Designing a minibinder for a Caldivirga HIT family protein

An arginine stands beside an exposed strand edge, a charged landmark in a site rich in leucines. It belongs to the target, a diadenosine tetraphosphate (Ap4A) hydrolase and other HIT family hydrolase-like protein from Caldivirga.

Target sequence: MKIPGVEYKTLCRYCSLSNELLIAEESGYGIYAYDEPFNNGHIVIVPRRHVSLSELSVEELYKALRLVKRAEATLRSVYHPQGLNIGLVAYPHVAFHIVPRWGGDVSFIKVFFNAKPIPETPIQYAERLRRAWRS

Starting 75-residue binder: HDDDQVALFITIDKDSITAYLFIKENGRSTIYNLTDDDLDDEDDEGLSSDERLIRRLLRIIQRALAIIERFRRRQ

The predicted pose of the binder on its target:
Amino acid sequence: MKIPGVEYKTLCRYCSLSNELLIAEESGYGIYAYDEPFNNGHIVIVPRRHVSLSELSVEELYKALRLVKRAEATLRSVYHPQGLNIGLVAYPHVAFHIVPRWGGDVSFIKVFFNAKPIPETPIQYAERLRRAWRS
Amino acid sequence: HDDDQVALFITIDKDSITAYLFIKENGRSTIYNLTDDDLDDEDDEGLSSDERLIRRLLRIIQRALAIIERFRRRQ
């Protein structure tokens, strides 16, 4: 039974992301390799607080966008993607998903019929991205 | 209530941006096209390409927030 208005940290996947996948922590945000990646190099950026998009101040939102741009640059240096997909989950815990994009990318239908080989595990690419982020 | 979902999908290719806001409420889905209206004005002169991108993203997200806030006020 959930009590309205009470924050249940154990029910939020973004509150309990694994430190083994942490790439960086900056400006009140954690930057993680995502543990169920849609594509190689899938990153998620989440505030340390359990807050929605509308609860971010304009300053906090601007900081998130600077991190999104840094994530794009980092991914470009490692994977050389053609573009970037951003998936923004607005509530209850805002999450900025950043996914490298290539032309002819695996679609949902392609994943459904065939397993996509992902050459790196999230642990492996978190290590590569961690090093690149530090530069 | 529990299956409500709000997600913003942005695709960035080179300098091209498309953006769609997806709202699922009470089993009904609505999609808003928030692709930038290309308000390229002189206020952006002298900004780096990174700064211009961040500003465009901020505008898109703020438009999404306005719509989301109307959705939440209905509660």

The binder's first strand pairs with target residues L84 to A90 through backbone hydrogen bonds, and binder D13 forms a salt bridge with the arginine, R101. The binder's helix lies against target L53, L61, Y62, L65 and K69. All structures and binding effects described here are computed, not measured. Each variant is made from the best design so far and compared with it, and only improvements are carried forward.

1. Q: What happens with F9L and I12A in the binder's first strand, plus D50M and L58I in its helix? A: The modelled interface deteriorates sharply. Binder A12 keeps its backbone bond but loses the packing on target I86, M50 cannot form the salt bridge to target K69, and binder I54 also leaves K69. These losses plausibly outweigh new contacts from L9 to target N85 and F108 and from I58 to target Y62, though no single mutation can be blamed.

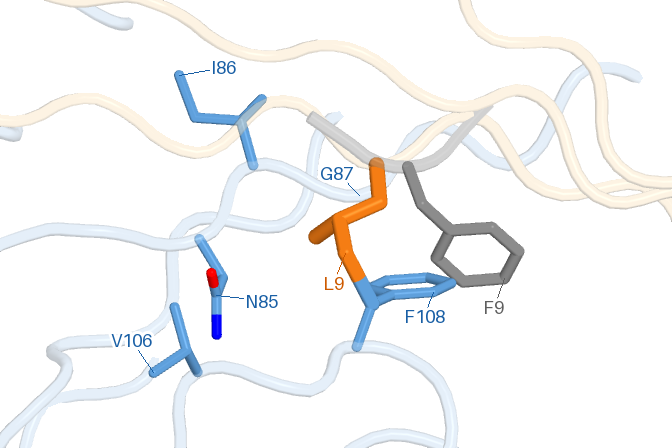
F9L, with the old side chain gray, the new one orange, and target N85, I86, G87, V106 and F108 blue. Each close-up shows one of several predicted models, with close polar atoms joined by dashes; the text follows the consensus of the predictions, so the two can differ.

2. Q: How does L65K in the binder's helix fare? A: The modelled interface is essentially unchanged. Lysine's long carbon chain still rests on target L53 and S54. New hydrogen bonds, from the lysine to the target L56 backbone and from binder E51 to target Y62, bring no clear benefit.

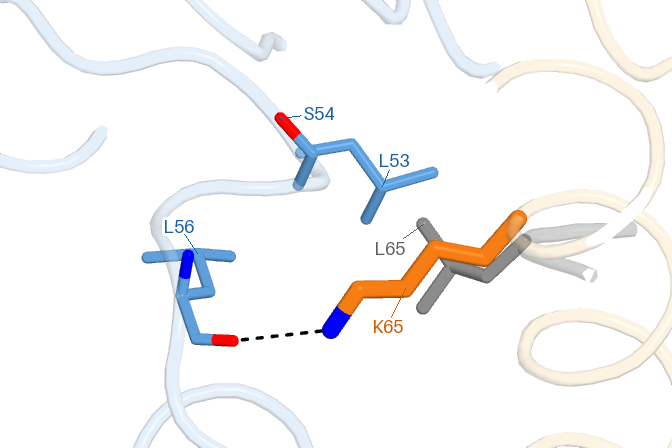
L65K beside target L53, S54 and L56.

3. Q: What does Q5H do in the first strand? A: The modelled interface holds steady. Glutamine only grazes target Y91 and histidine finds no lasting partner, so little seems to be at stake.

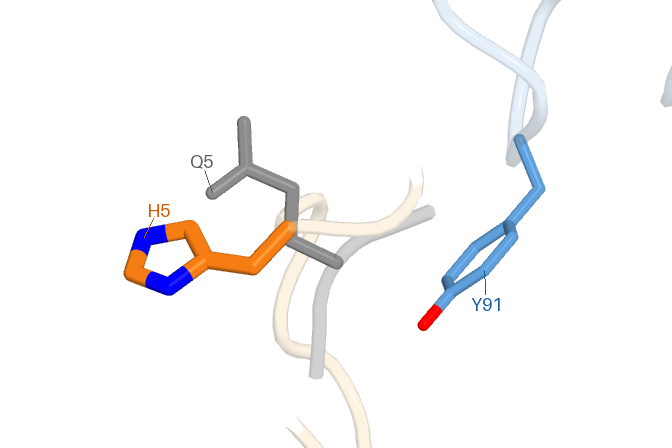
Q5H with target Y91.

4. Q: What about strand mutation D13E together with helix mutation L53D? A: They leave the modelled interface about level. Binder E13 preserves the salt bridge to target R101. D53 gains one to target K69 but sits near the negative target E72, so attraction and repulsion may cancel. Binder V6 also loses its hold on target A90.

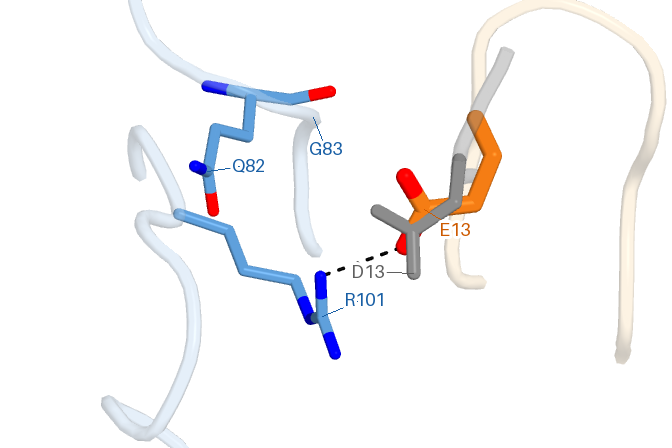
D13E near target Q82, G83 and R101.

5. Q: What follows from F22S in the second strand and Q62L in the helix? A: The modelled interface improves, making this the best design so far. Binder position 22 has no stable target contact before or after, and position 62 merely trades a faint touch on target V58 for one on L61. The contacts do not explain the gain.

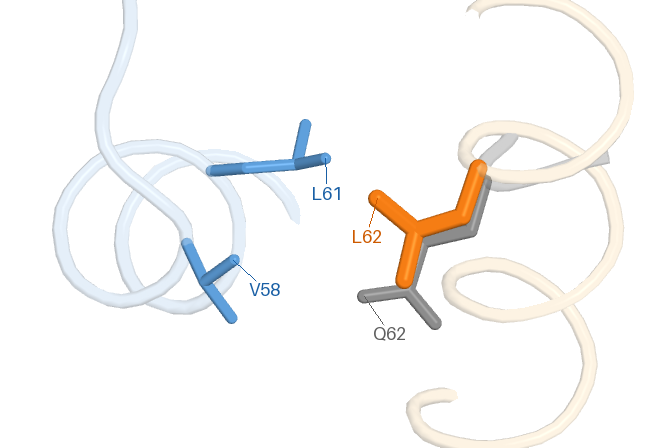
Q62L with target V58 and L61.

6. Q: How do strand mutation L8K and helix mutation E69Q work out? A: The modelled interface deteriorates badly. Binder L8 packs against target L88 and pairs with its backbone, whereas K8 meets target A90 instead. Binder V6 loses target A90 and Y91, although binder R72 picks up Y91. Position 69 skims target S54 either way, which suggests that the charge at position 8 disrupts the strand pairing.

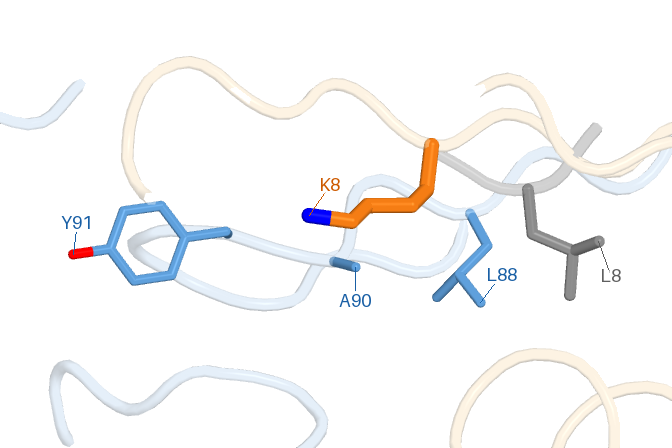
L8K, with the old binder laid onto the new pose, near target L88, A90 and Y91.

7. Q: What is the effect of I54V in the helix? A: There is little change in the modelled interface. The smaller valine lets go of target R66 but retains Y62, L65 and K69, while binder I12 regains packing on target I86. A shorter branched hydrophobic side chain appears sufficient.

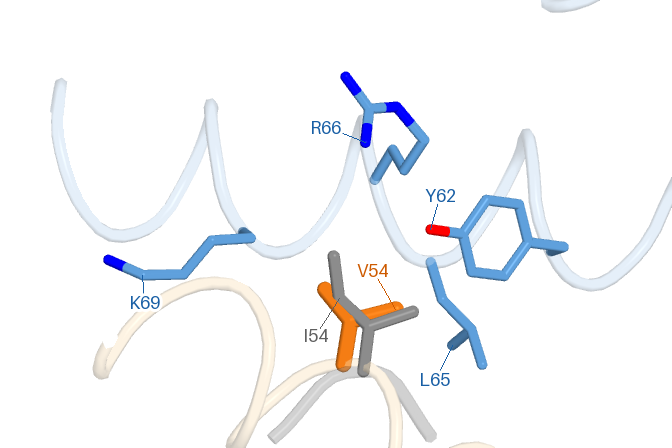
I54V among target Y62, L65, R66 and K69.

8. Q: What does S29R bring to the third strand? A: The modelled interface stays much the same. Neither side chain settles against the target, so the added charge has no partner there.

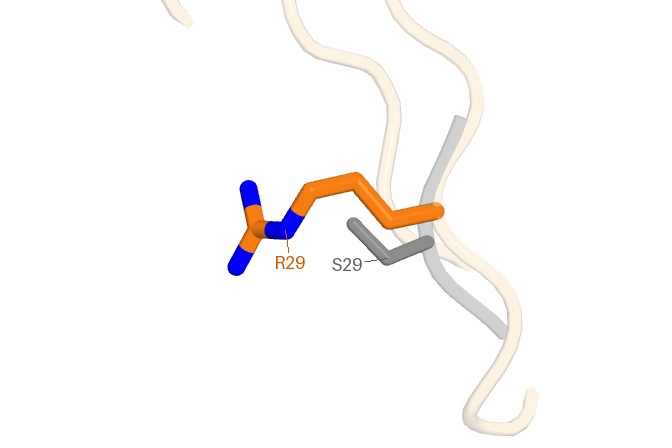
S29R, with no target residue close enough to draw.

9. Q: How does helix mutation E69Q behave alone? A: It makes no real difference to the modelled interface. Only a glancing contact with target S54 disappears. This points to L8K as the source of the damage in variant 6.

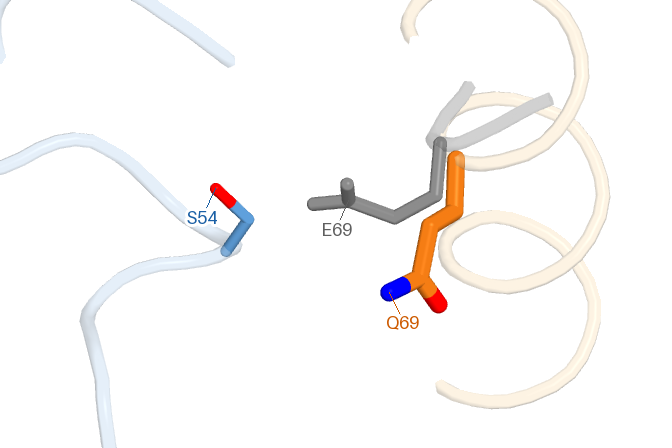
E69Q with target S54.

10. Q: What comes of D44E in a binder loop? A: The modelled interface is about as before. The side chain grows by one carbon, keeps its charge and still makes no lasting contact with the target.

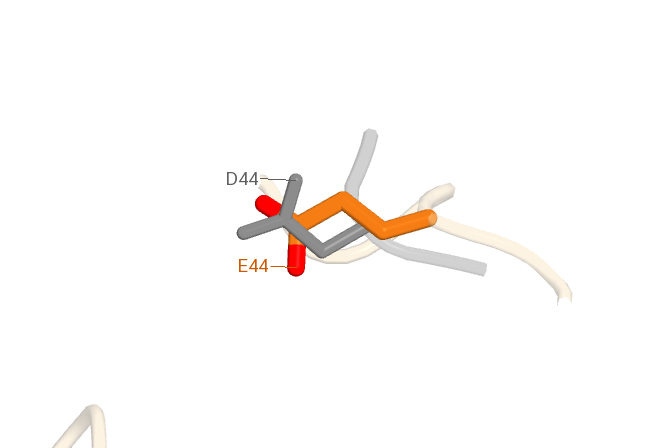
D44E, with no target residue near enough to show.

11. Q: What happens with A7I in the first strand? A: The modelled interface improves, and the mutation is kept. Alanine hardly reaches target L88, while isoleucine lies against target G87, V89, F112 and F113. Covering this hydrophobic patch probably helps, as may isoleucine's natural preference for strands.

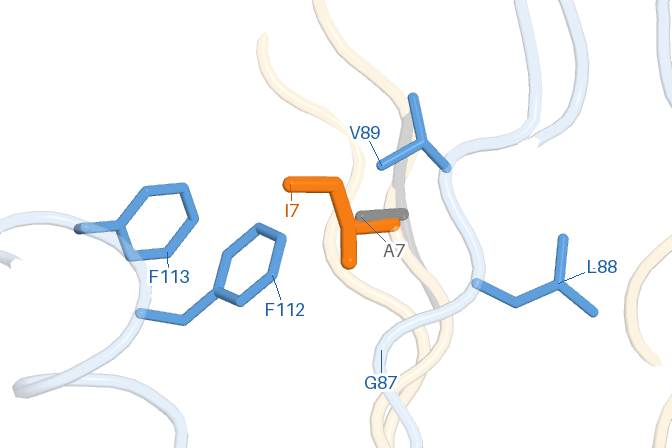
A7I with target G87, L88, V89, F112 and F113.

12. Q: How does S29R in the third strand combine with L53F in the helix? A: The modelled interface neither improves nor deteriorates appreciably. Binder R29 stays unengaged. F53 keeps target K69 and adds V68, but the ring's wider reach appears to count for little.

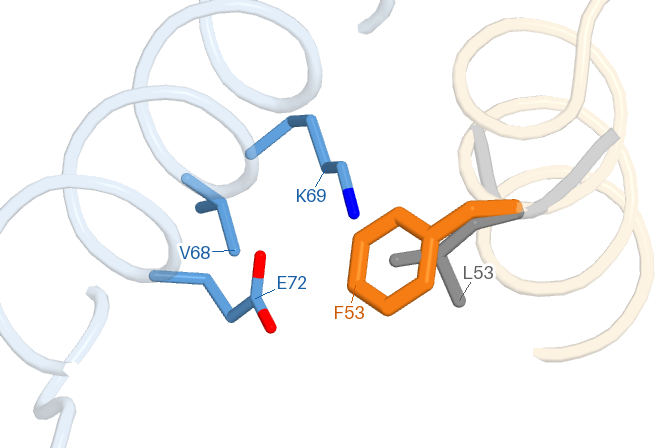
L53F near target V68, K69 and E72.

13. Q: What about I10M in the first strand with I68T in the helix? A: The modelled interface remains comparable. Binder M10 keeps the backbone bond to target I86 and adds side-chain packing there, while T68 gives up a marginal contact with target A90. The effects may be small or may offset each other.

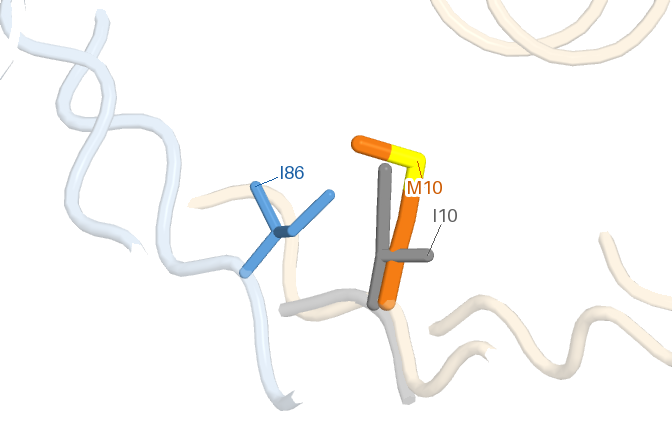
I10M beside target I86.

14. Q: What does S29R do alone, now that the binder carries I7? A: Again the modelled interface holds level. The arginine brushes target F113, and binder I7 slips off target V89, with no evident net effect.

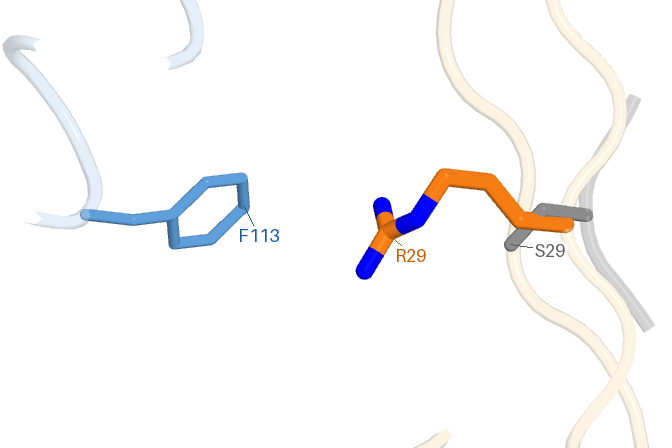
S29R with target F113.

15. Q: How do helix mutations I54N and I61L fare? A: The modelled interface deteriorates greatly. Binder I54 nestles among target Y62, L65, R66 and K69, but polar N54 only grazes K69. Binder L61 keeps target L61 and L65 while losing L53 and L88. Lost hydrophobic packing is the likely cause, though the two mutations' shares cannot be separated.

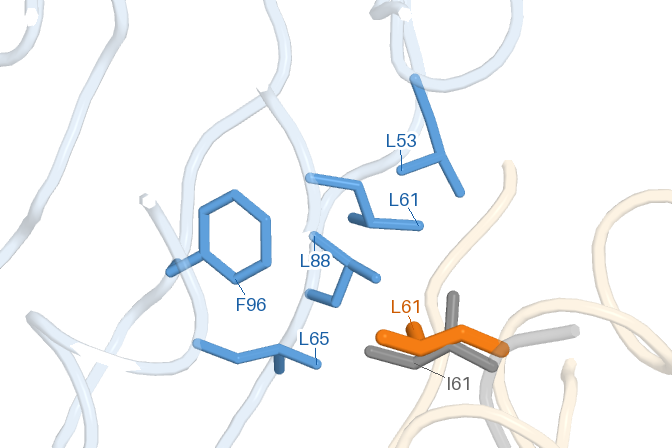
I61L among target L53, L61, L65, L88 and F96.

16. Q: What follows from loop mutation E42P with helix mutations L53F, I54V and R74A? A: The modelled interface improves, and all four are carried forward. Binder F53 rests on target K69, V54 keeps target Y62, L65 and R66 but not K69, and binder E25 gains a hydrogen bond to target Y91. Positions 42 and 74 stay out of steady contact. L53F and I54V brought no gain in earlier variants, so an indirect or combined effect is possible.

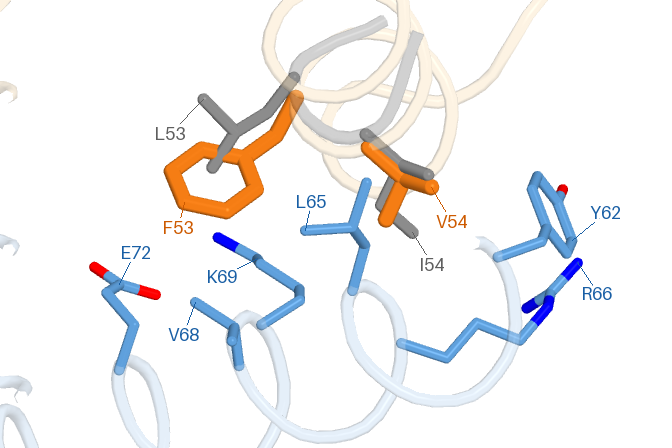
I54V and L53F with target Y62, L65, R66, V68, K69 and E72.

17. Q: What is the effect of L65F in the binder's helix? A: The modelled interface deteriorates. Phenylalanine keeps target S54 but loses target L53, and the bond from binder E25 to target Y91 disappears. Leucine and lysine both reach target L53, so the rigid ring's shape may be the problem.

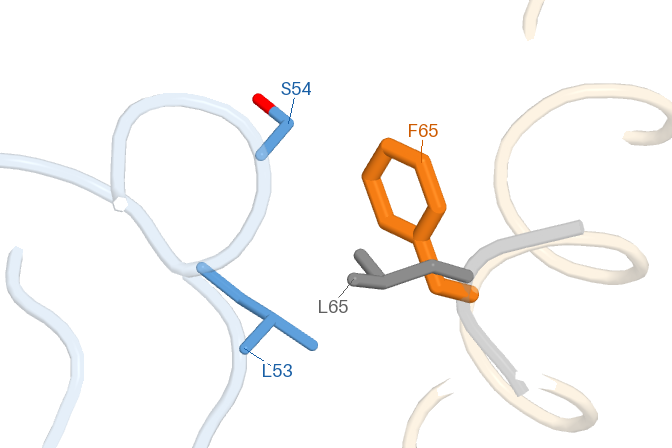
L65F beside target L53 and S54.

The best design overall is variant 16, carrying A7I, F22S, E42P, L53F, I54V, Q62L and R74A. Its modelled interface is far better than the starting one and is predicted with confidence.

Final sequence: HDDDQVILFITIDKDSITAYLSIKENGRSTIYNLTDDDLDDPDDEGLSSDERFVRRLLRIILRALAIIERFRRAQ

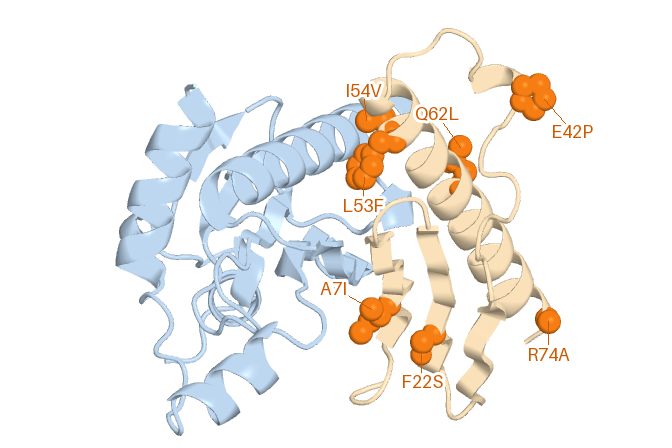
The final complex, with the target pale blue, the binder pale orange and the side chains that differ from the start as orange spheres.

The predictions favor a binder strand that pairs with the target's edge through the backbones of positions 6, 8, 10 and 12, with hydrophobic side chains at those positions. Binder T11 hydrogen-bonds to target N85, and either acidic residue at position 13 suits target R101. Isoleucine is favored over alanine at binder position 7, although its packing is not among the final model's steady contacts.

On the binder's helix, the predictions favor isoleucine or valine at 54, along with L57, L58 and I61, to cover the surface around target L65. Leucine or lysine fits binder position 65. Binder D50 pairs with target K69, and E25 in the second strand with target Y91. The models argue against lysine at binder position 8 and phenylalanine at 65. I12A, D50M, I54N and I61L also deserve caution, since each removes contacts, but they appear only in combinations.